The target is filamentous hemagglutinin from Pseudomonas sp. GL93, possibly a single domain of it.

Target sequence: MFSEEGSENAALYPKLKEQLILENLKNLASQDPRLATAVNGSGTNNPNFSIGQGTSTESDQLGKTWVGDGAKKTGDGLGLISADGTRVYRPPMSKDSPFAPTGVQANFERYNINPTTGQRIKVSNGHLNIKD

Starting minibinder sequence: LPRTADERVIVRAIREYPGDTVFLSPEKAATFVALEALEKAPGRFGKFSLAEVERKVRRQKRRM

A model of the two together, with the target as the first chain:
């Protein structure tokens, strides 16, 4: 028969893990207001929105911060995905869209991953307008 | 020295979750990895306290 103290400590582990995940996101958000906006999302069920403006150089710097250490290339080779698969940076690309006032945008995406199916649900897609 | 099976599980956990912990202190990152090991391998690590698994994580990180 095992100690009840061990069982009580183990019951707290999922909440402690969740707190660490949230702390990690808060620290990421503190690096730049545009990243904070991408972390927070649109506030609606449409994940697509603007996170502001920057240069191509700023975008790549923010993108490396967004995905963090250990990032890998996306499957198409054009972007970066965080080691845990929850954040994607897509570097500046031409956009033919009335929602792209500068004609060029980078993307800062965040996903929730369904733990049962592995399905990735895009919960934020911040668009950075590029103006050099 | 070759790693034991327990040590290999910890090393895999460290490698699989660096993105979850990149903006945490080294201590909190070790806590996160230890919690992951306890969750994913309770038969291996459930007999240890969180602090004991954290020390195992820090030891493996130093060896990497």
């Amino acid at each position: 028969m095992f100690s009840e103290e061990g069982s009580e400590n183990a019951a707290l582990y999922p909440k402690l893990k969740e707190q660490l995940i949230l702390e990690n996101l808060k620290n990421l958000a503190s690096q730049d207001p545009r990243l904070a906006t991408a972390v927070n999302g649109s506030g609606t069920n449409n994940p697509n929105f603007s996170i502001g403006q920057g240069t191509s150089t700023e975008s790549d710097q923010l993108g490396k911060t967004w995905v963090g250490d250990g990032a890998k290339k996306t499957g198409d080779g054009l972007g970066l995905i965080s080691a845990d698969g929850t954040r994607v940076y897509r570097p500046p690309m031409s956009k033919d869209s009335p929602f792209a006032p500068t004609g060029v945008q980078a993307n800062f995406e965040r996903y929730n991953i369904n733990p049962t199916t592995g399905q990735r649900i895009k919960v934020s897609n911040g668009h950075l307008n590029i103006k050099d | 020295l070759p790693r034991t099976a327990d040590e290999r599980v910890i090393v895999r956990a460290i490698r699989e979750y660096p993105g979850d912990t990149v903006f945490l202190s080294p201590e909190k990152a070790a806590t996160f990895v230890a919690l992951e090991a306890l969750e994913k391998a309770p038969g291996r690590f459930g007999k240890f306290s969180l602090a004991e698994v954290e020390r195992k994580v820090r030891r493996q990180k130093r060896r990497m």

All structures and binding outcomes described here are computed predictions, not measurements.

The first design, E16Q+F23Y+S49L, ranks far lower than the starting sequence, which remains the parent. The loop tyrosine keeps the phenylalanine's contacts with target N24, N27, L28, Q31 and T65, and adds a hydrogen bond to the T65 backbone. However, the binder changes position, and its G19 loses backbone hydrogen bonds to target N24 and R87. Neither Q16 nor L49 makes a lasting contact, and the responsible substitution cannot be singled out.

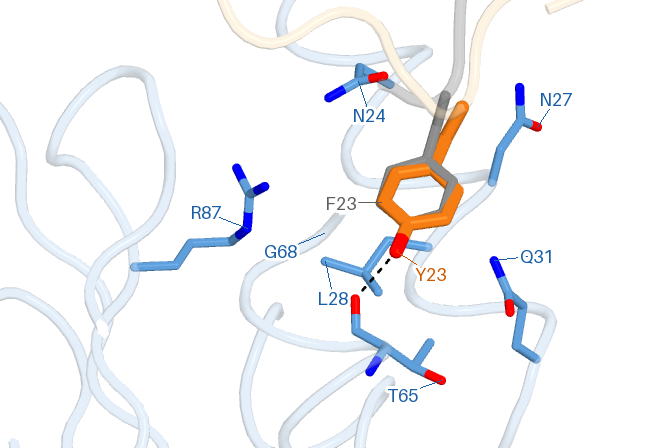
F23Y among target N24, N27, L28, Q31 and T65, with the old side chain in gray, the new one in orange and target residues in blue. Each close-up shows one of several predicted models, with close polar atoms joined by dashes; the text goes by what most predictions agree on, which may be fewer bonds.

E36M is predicted to be tolerated, ranking about level with the parent sequence, and is not kept. In the binder's second helix, the glutamate lies against target K17 and forms a salt bridge with it. Methionine keeps only the side-chain contact, which suggests that this charge pair is dispensable.

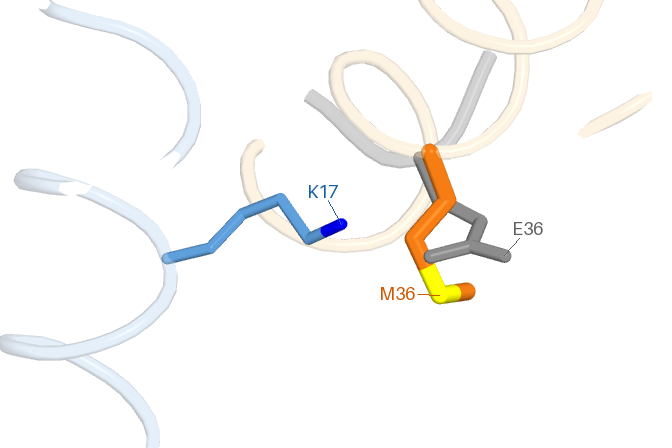
E36M beside target K17.

With L35I+E36D+E39K, computed binding goes down sharply, and the binder cannot be placed reliably. All three positions face target K17 in the parent sequence: L35 rests against it and against Y13 and L16, while both glutamates form salt bridges with it. A branched isoleucine, a shorter acid and a reversed charge could each disturb this patch, but their effects are not separable.

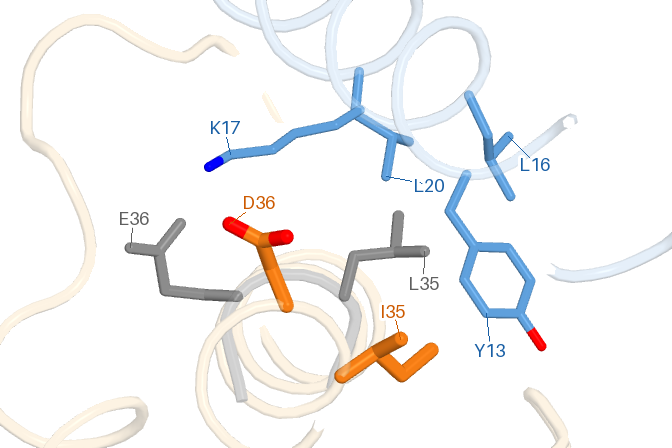
E36D and L35I laid onto the parent's pose, near target Y13, L16, K17 and L20.

V22E+F23N+K61L is predicted to bind far worse and yields no dependable model of the complex. Binder V22 lies against target D69, so a glutamate here may be repelled. Asparagine also lacks the ring with which F23 covers target N24, N27, L28, Q31 and T65. K61, in the third helix, has no regular target contact to lose.

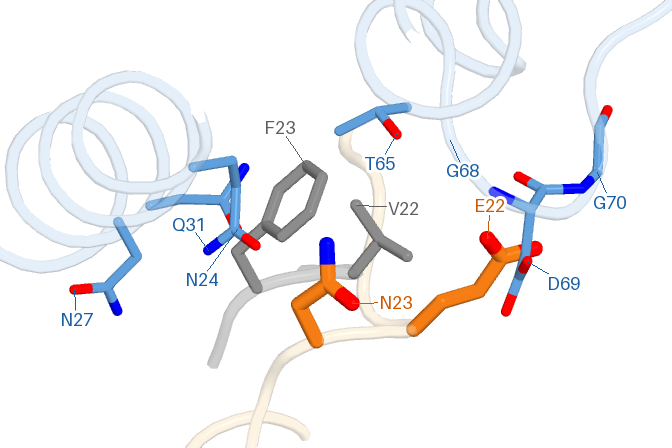
F23N and V22E laid onto the parent's pose, near target N24, N27, Q31, T65 and D69.

L35F alone is predicted to be severely damaging, leaving the binding arrangement uncertain. The leucine projects from the second helix against target Y13, L16 and K17. Phenylalanine is also hydrophobic, so the likely problem is shape: its larger, rigid ring may not fit between the closely apposed helices.

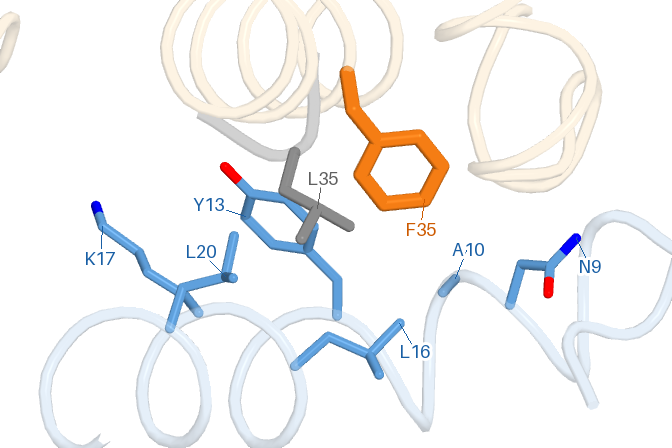
L35F near target Y13, L16, K17 and L20.

The design F32Q+L35F+S49L also ranks far lower, with no trustworthy placement on the target. Binder F32 normally covers target L20, I21 and K17, a largely nonpolar surface that glutamine should suit less well. Because L35F is enough to produce such a drop, the result says little about F32Q or the noncontacting position 49.

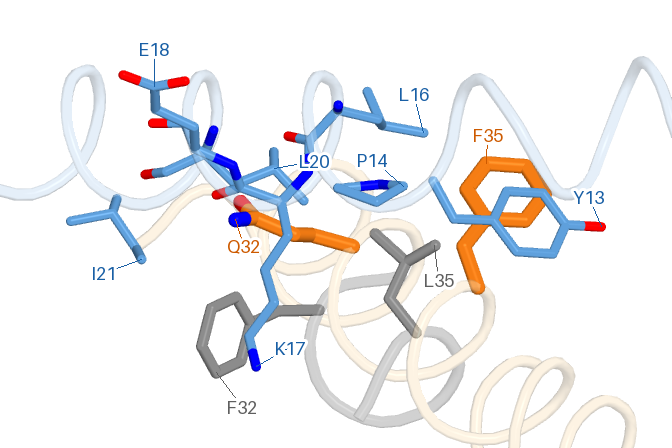
F32Q and L35F laid onto the parent's pose, near target Y13, L16, K17, L20 and I21.

For E16N+L24F+L35F, the modelled interface deteriorates so far that no reliable arrangement emerges. In the parent sequence, E16 only grazes target A83 and D84, whereas the loop residue L24 nestles against target L20, E23 and N24. A ring might crowd that site, but L35F again masks any effect of the other substitutions.

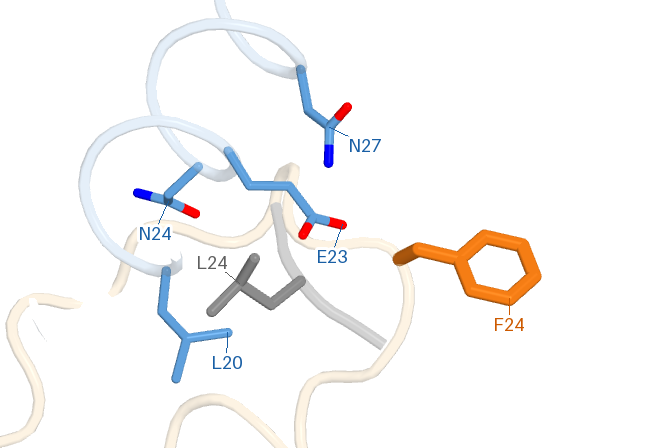
L24F laid onto the parent's pose, near target L20, E23, N24 and N27.

V22K+F23Y+K47R is predicted to bind better and becomes the parent sequence. K22 keeps the backbone hydrogen bond to target N24, reaches G68 and forms a salt bridge with D69, which valine could only touch. Y23 retains the contacts with target N24, N27, L28 and Q31 and hydrogen-bonds to the T65 backbone. Position 47 stays clear of the target. The new polar contacts plausibly explain the gain, though no substitution is isolated. Tyrosine at 23 is evidently compatible with a higher rank, despite the first design.

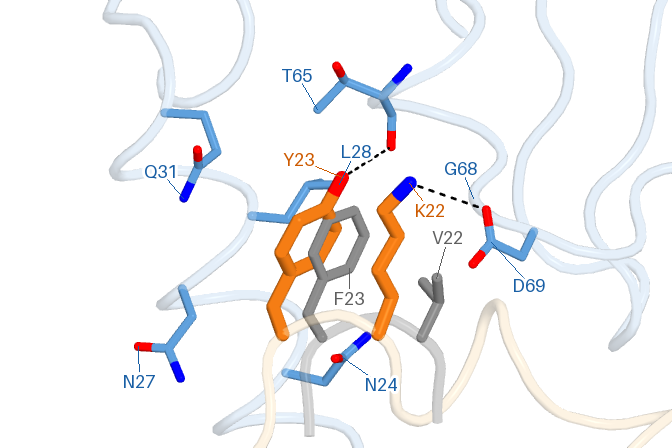
F23Y and V22K near target N24, N27, L28, Q31, T65, G68 and D69.

Computed binding falls steeply with L24E+L50F+Q60A, and the binder has no well-defined position. A glutamate at 24 would put a charge against the nonpolar target L20 and beside the acidic E23. In the third helix, L50 touches target F2 and Y13, where a larger ring may fit poorly, while Q60 makes no persistent contact. Either of the first two substitutions could be responsible.

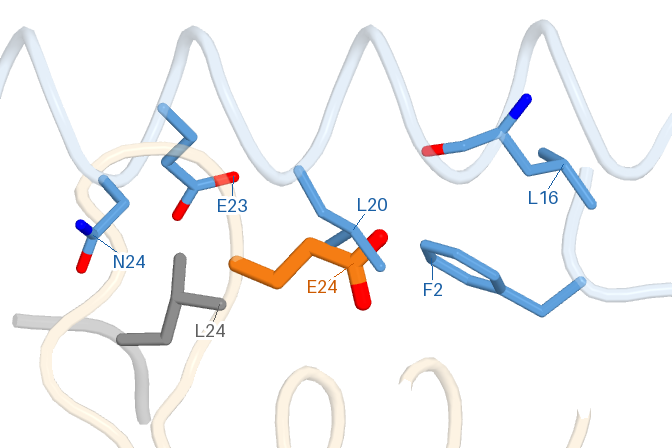
L24E laid onto the parent's pose, near target L20, E23 and N24.

Y17F leaves the rank essentially unchanged and is not carried forward. Neither ring at this first-helix position contacts the target consistently, so the hydroxyl appears to matter little here. Binder G19 loses its backbone hydrogen bond to target R87 without an evident cost.

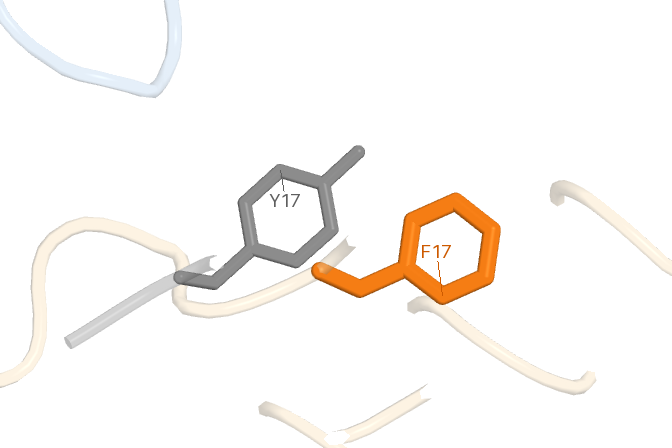
Y17F with the old binder laid onto the new pose, and no target residue close enough to draw.

L24A ranks far below the parent sequence, and the complex can no longer be modelled with confidence. Alanine is too short to fill the space that leucine occupies against target L20, E23 and N24. This single substitution points to L24 as a hydrophobic anchor, although the side chain may also help shape the binder's loop.

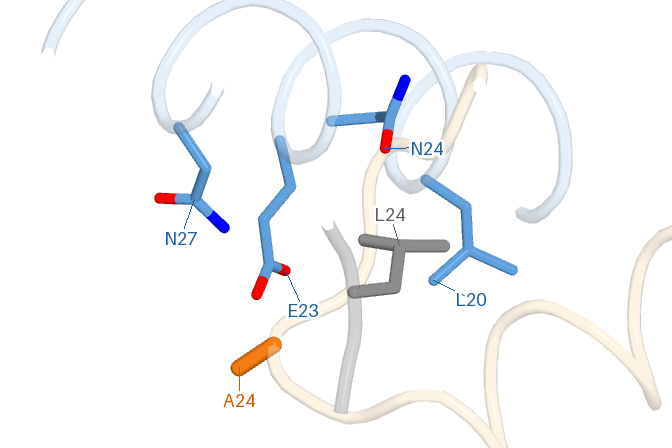
L24A laid onto the parent's pose, near target L20, E23, N24 and N27.

Y23S is predicted to be strongly damaging. Serine keeps a backbone hydrogen bond to target N24 but loses the one to N27, the bond to the T65 backbone and all the ring's packing, including that against L28 and Q31. The binder moves, and its P18 and G19 lose contacts with target D69, N24 and R87. The aromatic ring probably holds this whole stretch in register.

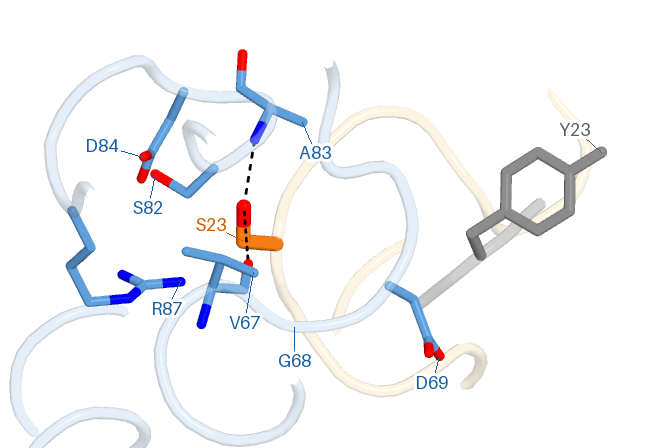
Y23S with the old binder laid onto the new pose, showing target G68, D69, A83, D84 and R87.

The modelled interface improves with E16K, which joins the parent sequence. At this first-helix position, lysine rests against target A83, which glutamate only brushed, though it also approaches the like-charged K72. Binder Y17 now reaches A83, and D20 gains a salt bridge with target R87 and a hydrogen bond to the D84 backbone. In exchange, binder G19 loses its bonds to target N24 and R87, and K22 no longer lies against D69. The benefit may come from this resettling and from removing an acid near target D84.

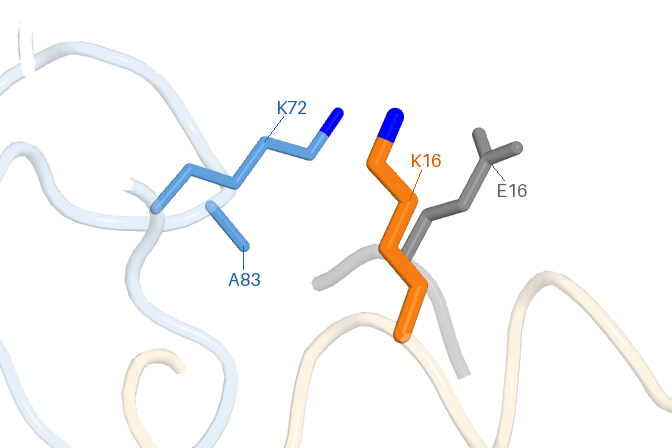
E16K beside target K72 and A83.

E36W is predicted to bind worse, so the parent sequence stands. Tryptophan gives up the salt bridge with target K17 and hardly touches that residue. Elsewhere, binder K22 and Y23 regain their links to target D69 and T65, while Y17 leaves A83. Since methionine earlier dropped the same bridge without penalty, the bulky ring is a likelier cause than the missing charge.

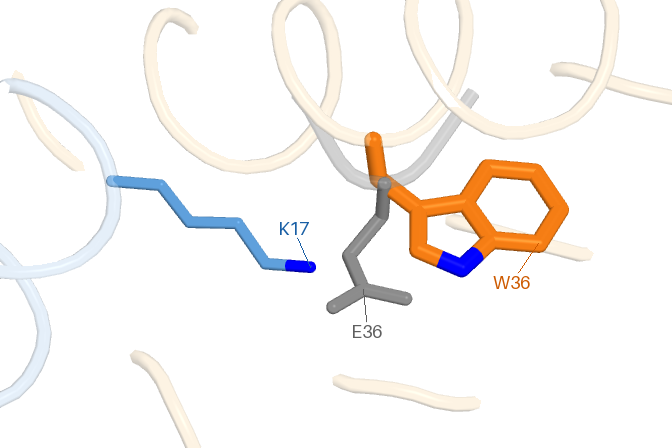
E36W beside target K17.

D20E sends computed binding far down, although it preserves the charge. The binder's aspartate forms a salt bridge with target R87, a backbone hydrogen bond to N24 and a contact with A83. Glutamate loses all of these, yet stays close to the acidic D84 and bonded to its backbone. The extra methylene apparently spoils a tight geometry, and bonds regained by binder G19 and K22 do not compensate.

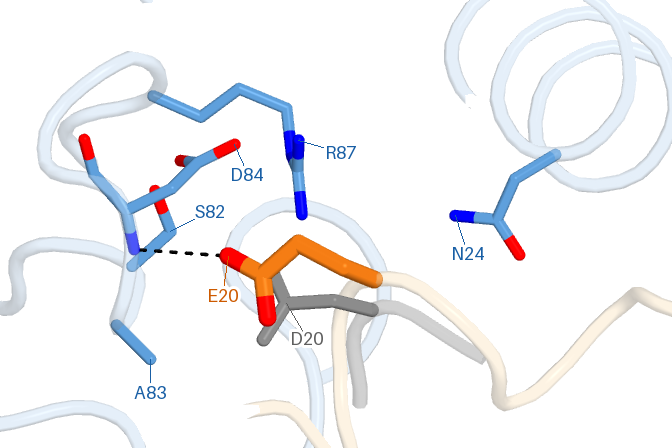
D20E near target N24, S82, A83, D84 and R87.

On the current parent sequence, E36M is predicted to be advantageous and is kept. Methionine trades the salt bridge with target K17 for a glancing contact, while binder F32 loses contact with K17 and L50 loses a backbone hydrogen bond to target Y13. These contacts do not explain the gain. The same substitution was neutral in the starting sequence, so its value seems to depend on the other residues present.

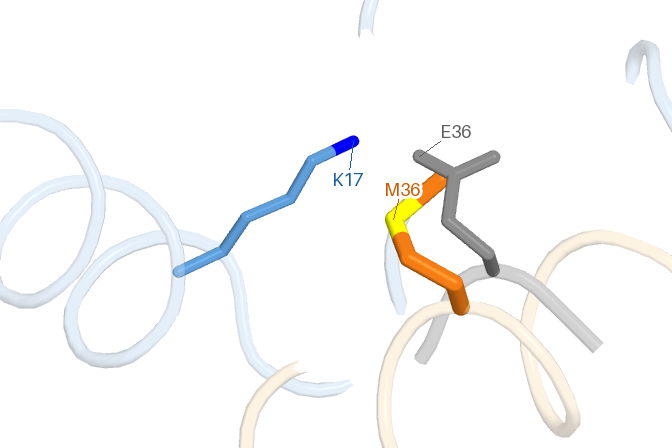
E36M beside target K17.

P42D ranks much lower than this new parent sequence. The proline, in the loop after the second helix, only skims target N9, and aspartate makes no stable contact. Binder D20 and T31 also lose their contacts with target A83 and L16, respectively, while F32 regains K17. So small a local change hardly accounts for the drop, and proline may matter mainly by constraining the loop.

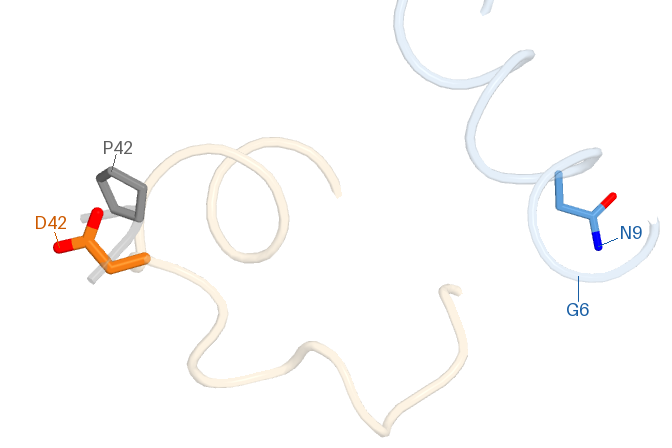
P42D near target G6 and N9.

R12L+K16Q+K22E is predicted to bind far worse. Position 12 stays off the target, and Q16, like the lysine, makes only fleeting contacts around target G70 and A83. E22 loses the backbone hydrogen bond to target N24, and the binder sits differently. Each substitution removes a positive charge, which may be unfavorable given the acidic target residues D69 and D84, but no individual cause is established.

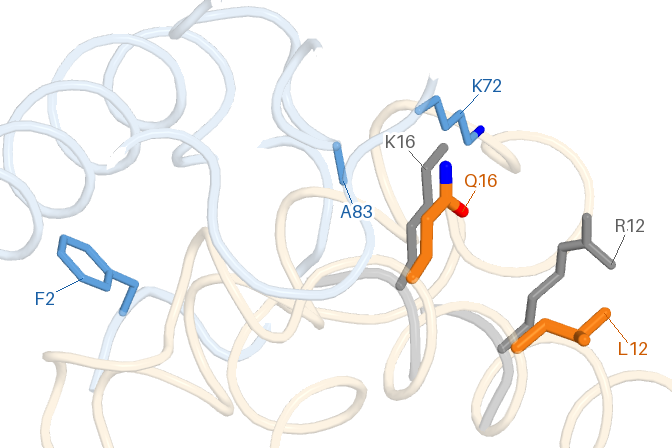
K16Q and R12L with target F2, K72 and A83.

With G19Y, the modelled interface deteriorates greatly, and the parent sequence is retained. The glycine, near the end of the first helix, hydrogen-bonds backbone to backbone with target D69. Tyrosine loses that bond, instead touching target G68 and D84 and bonding through its backbone to N24. The binder is displaced, with its Y17 leaving target A83 and D84 and its D20 leaving A83. Glycine's small size probably allows a close approach that the ring prevents.

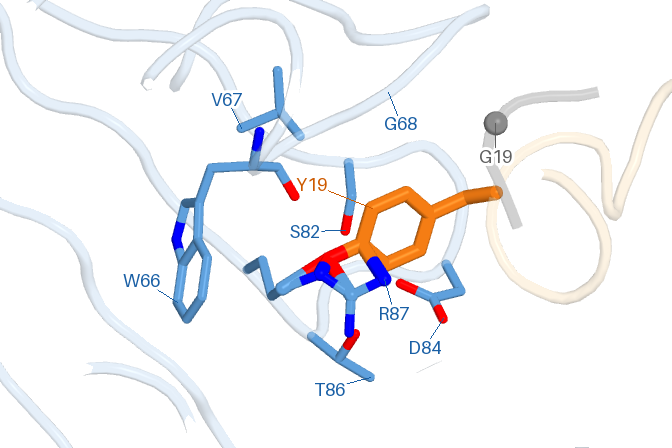
G19Y near target V67, G68, S82, D84 and R87.

The best design overall carries E16K+V22K+F23Y+E36M+K47R. It ranks far higher than the starting sequence, and its interface is predicted with confidence.

Final sequence: LPRTADERVIVRAIRKYPGDTKYLSPEKAATFVALMALEKAPGRFGRFSLAEVERKVRRQKRRM

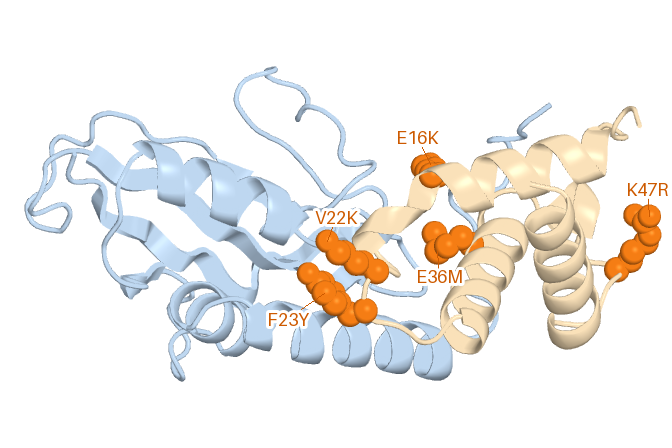
The final complex, with the target in pale blue, the binder in pale orange and side chains that differ from the start as orange spheres.

The predictions favor a closely fitted nonpolar surface along the target helix that runs through L16, K17 and L20. Binder L24 and L35 are the clearest anchors, and both are best left as leucine, since alanine at 24 and phenylalanine at 35 are each predicted to be very damaging. Binder T31, F32, L38 and L50 extend this surface, while K28 and E39 pair with target E23 and K17, though none of these is tested alone. Position 23 calls for an aromatic ring against target N24, N27, L28 and Q31, with backbone hydrogen bonds to both asparagines.

At target D69, A83, D84 and R87, the models favor short binder residues: glycine at 19 for a close backbone approach, and aspartate at 20 to pair with R87. Lysine is preferred at 16 and appears at 22 in the best design, although its salt bridge with D69 does not persist there. Position 36 needs no charge and suits methionine better than tryptophan, and proline is worth keeping at 42. The substitutions to avoid are those that add bulk at 19, 20 or 35, or shrink the anchors at 23 and 24. More tentatively, the predictions also disfavor acids at 22 and 24, which face target D69 and E23.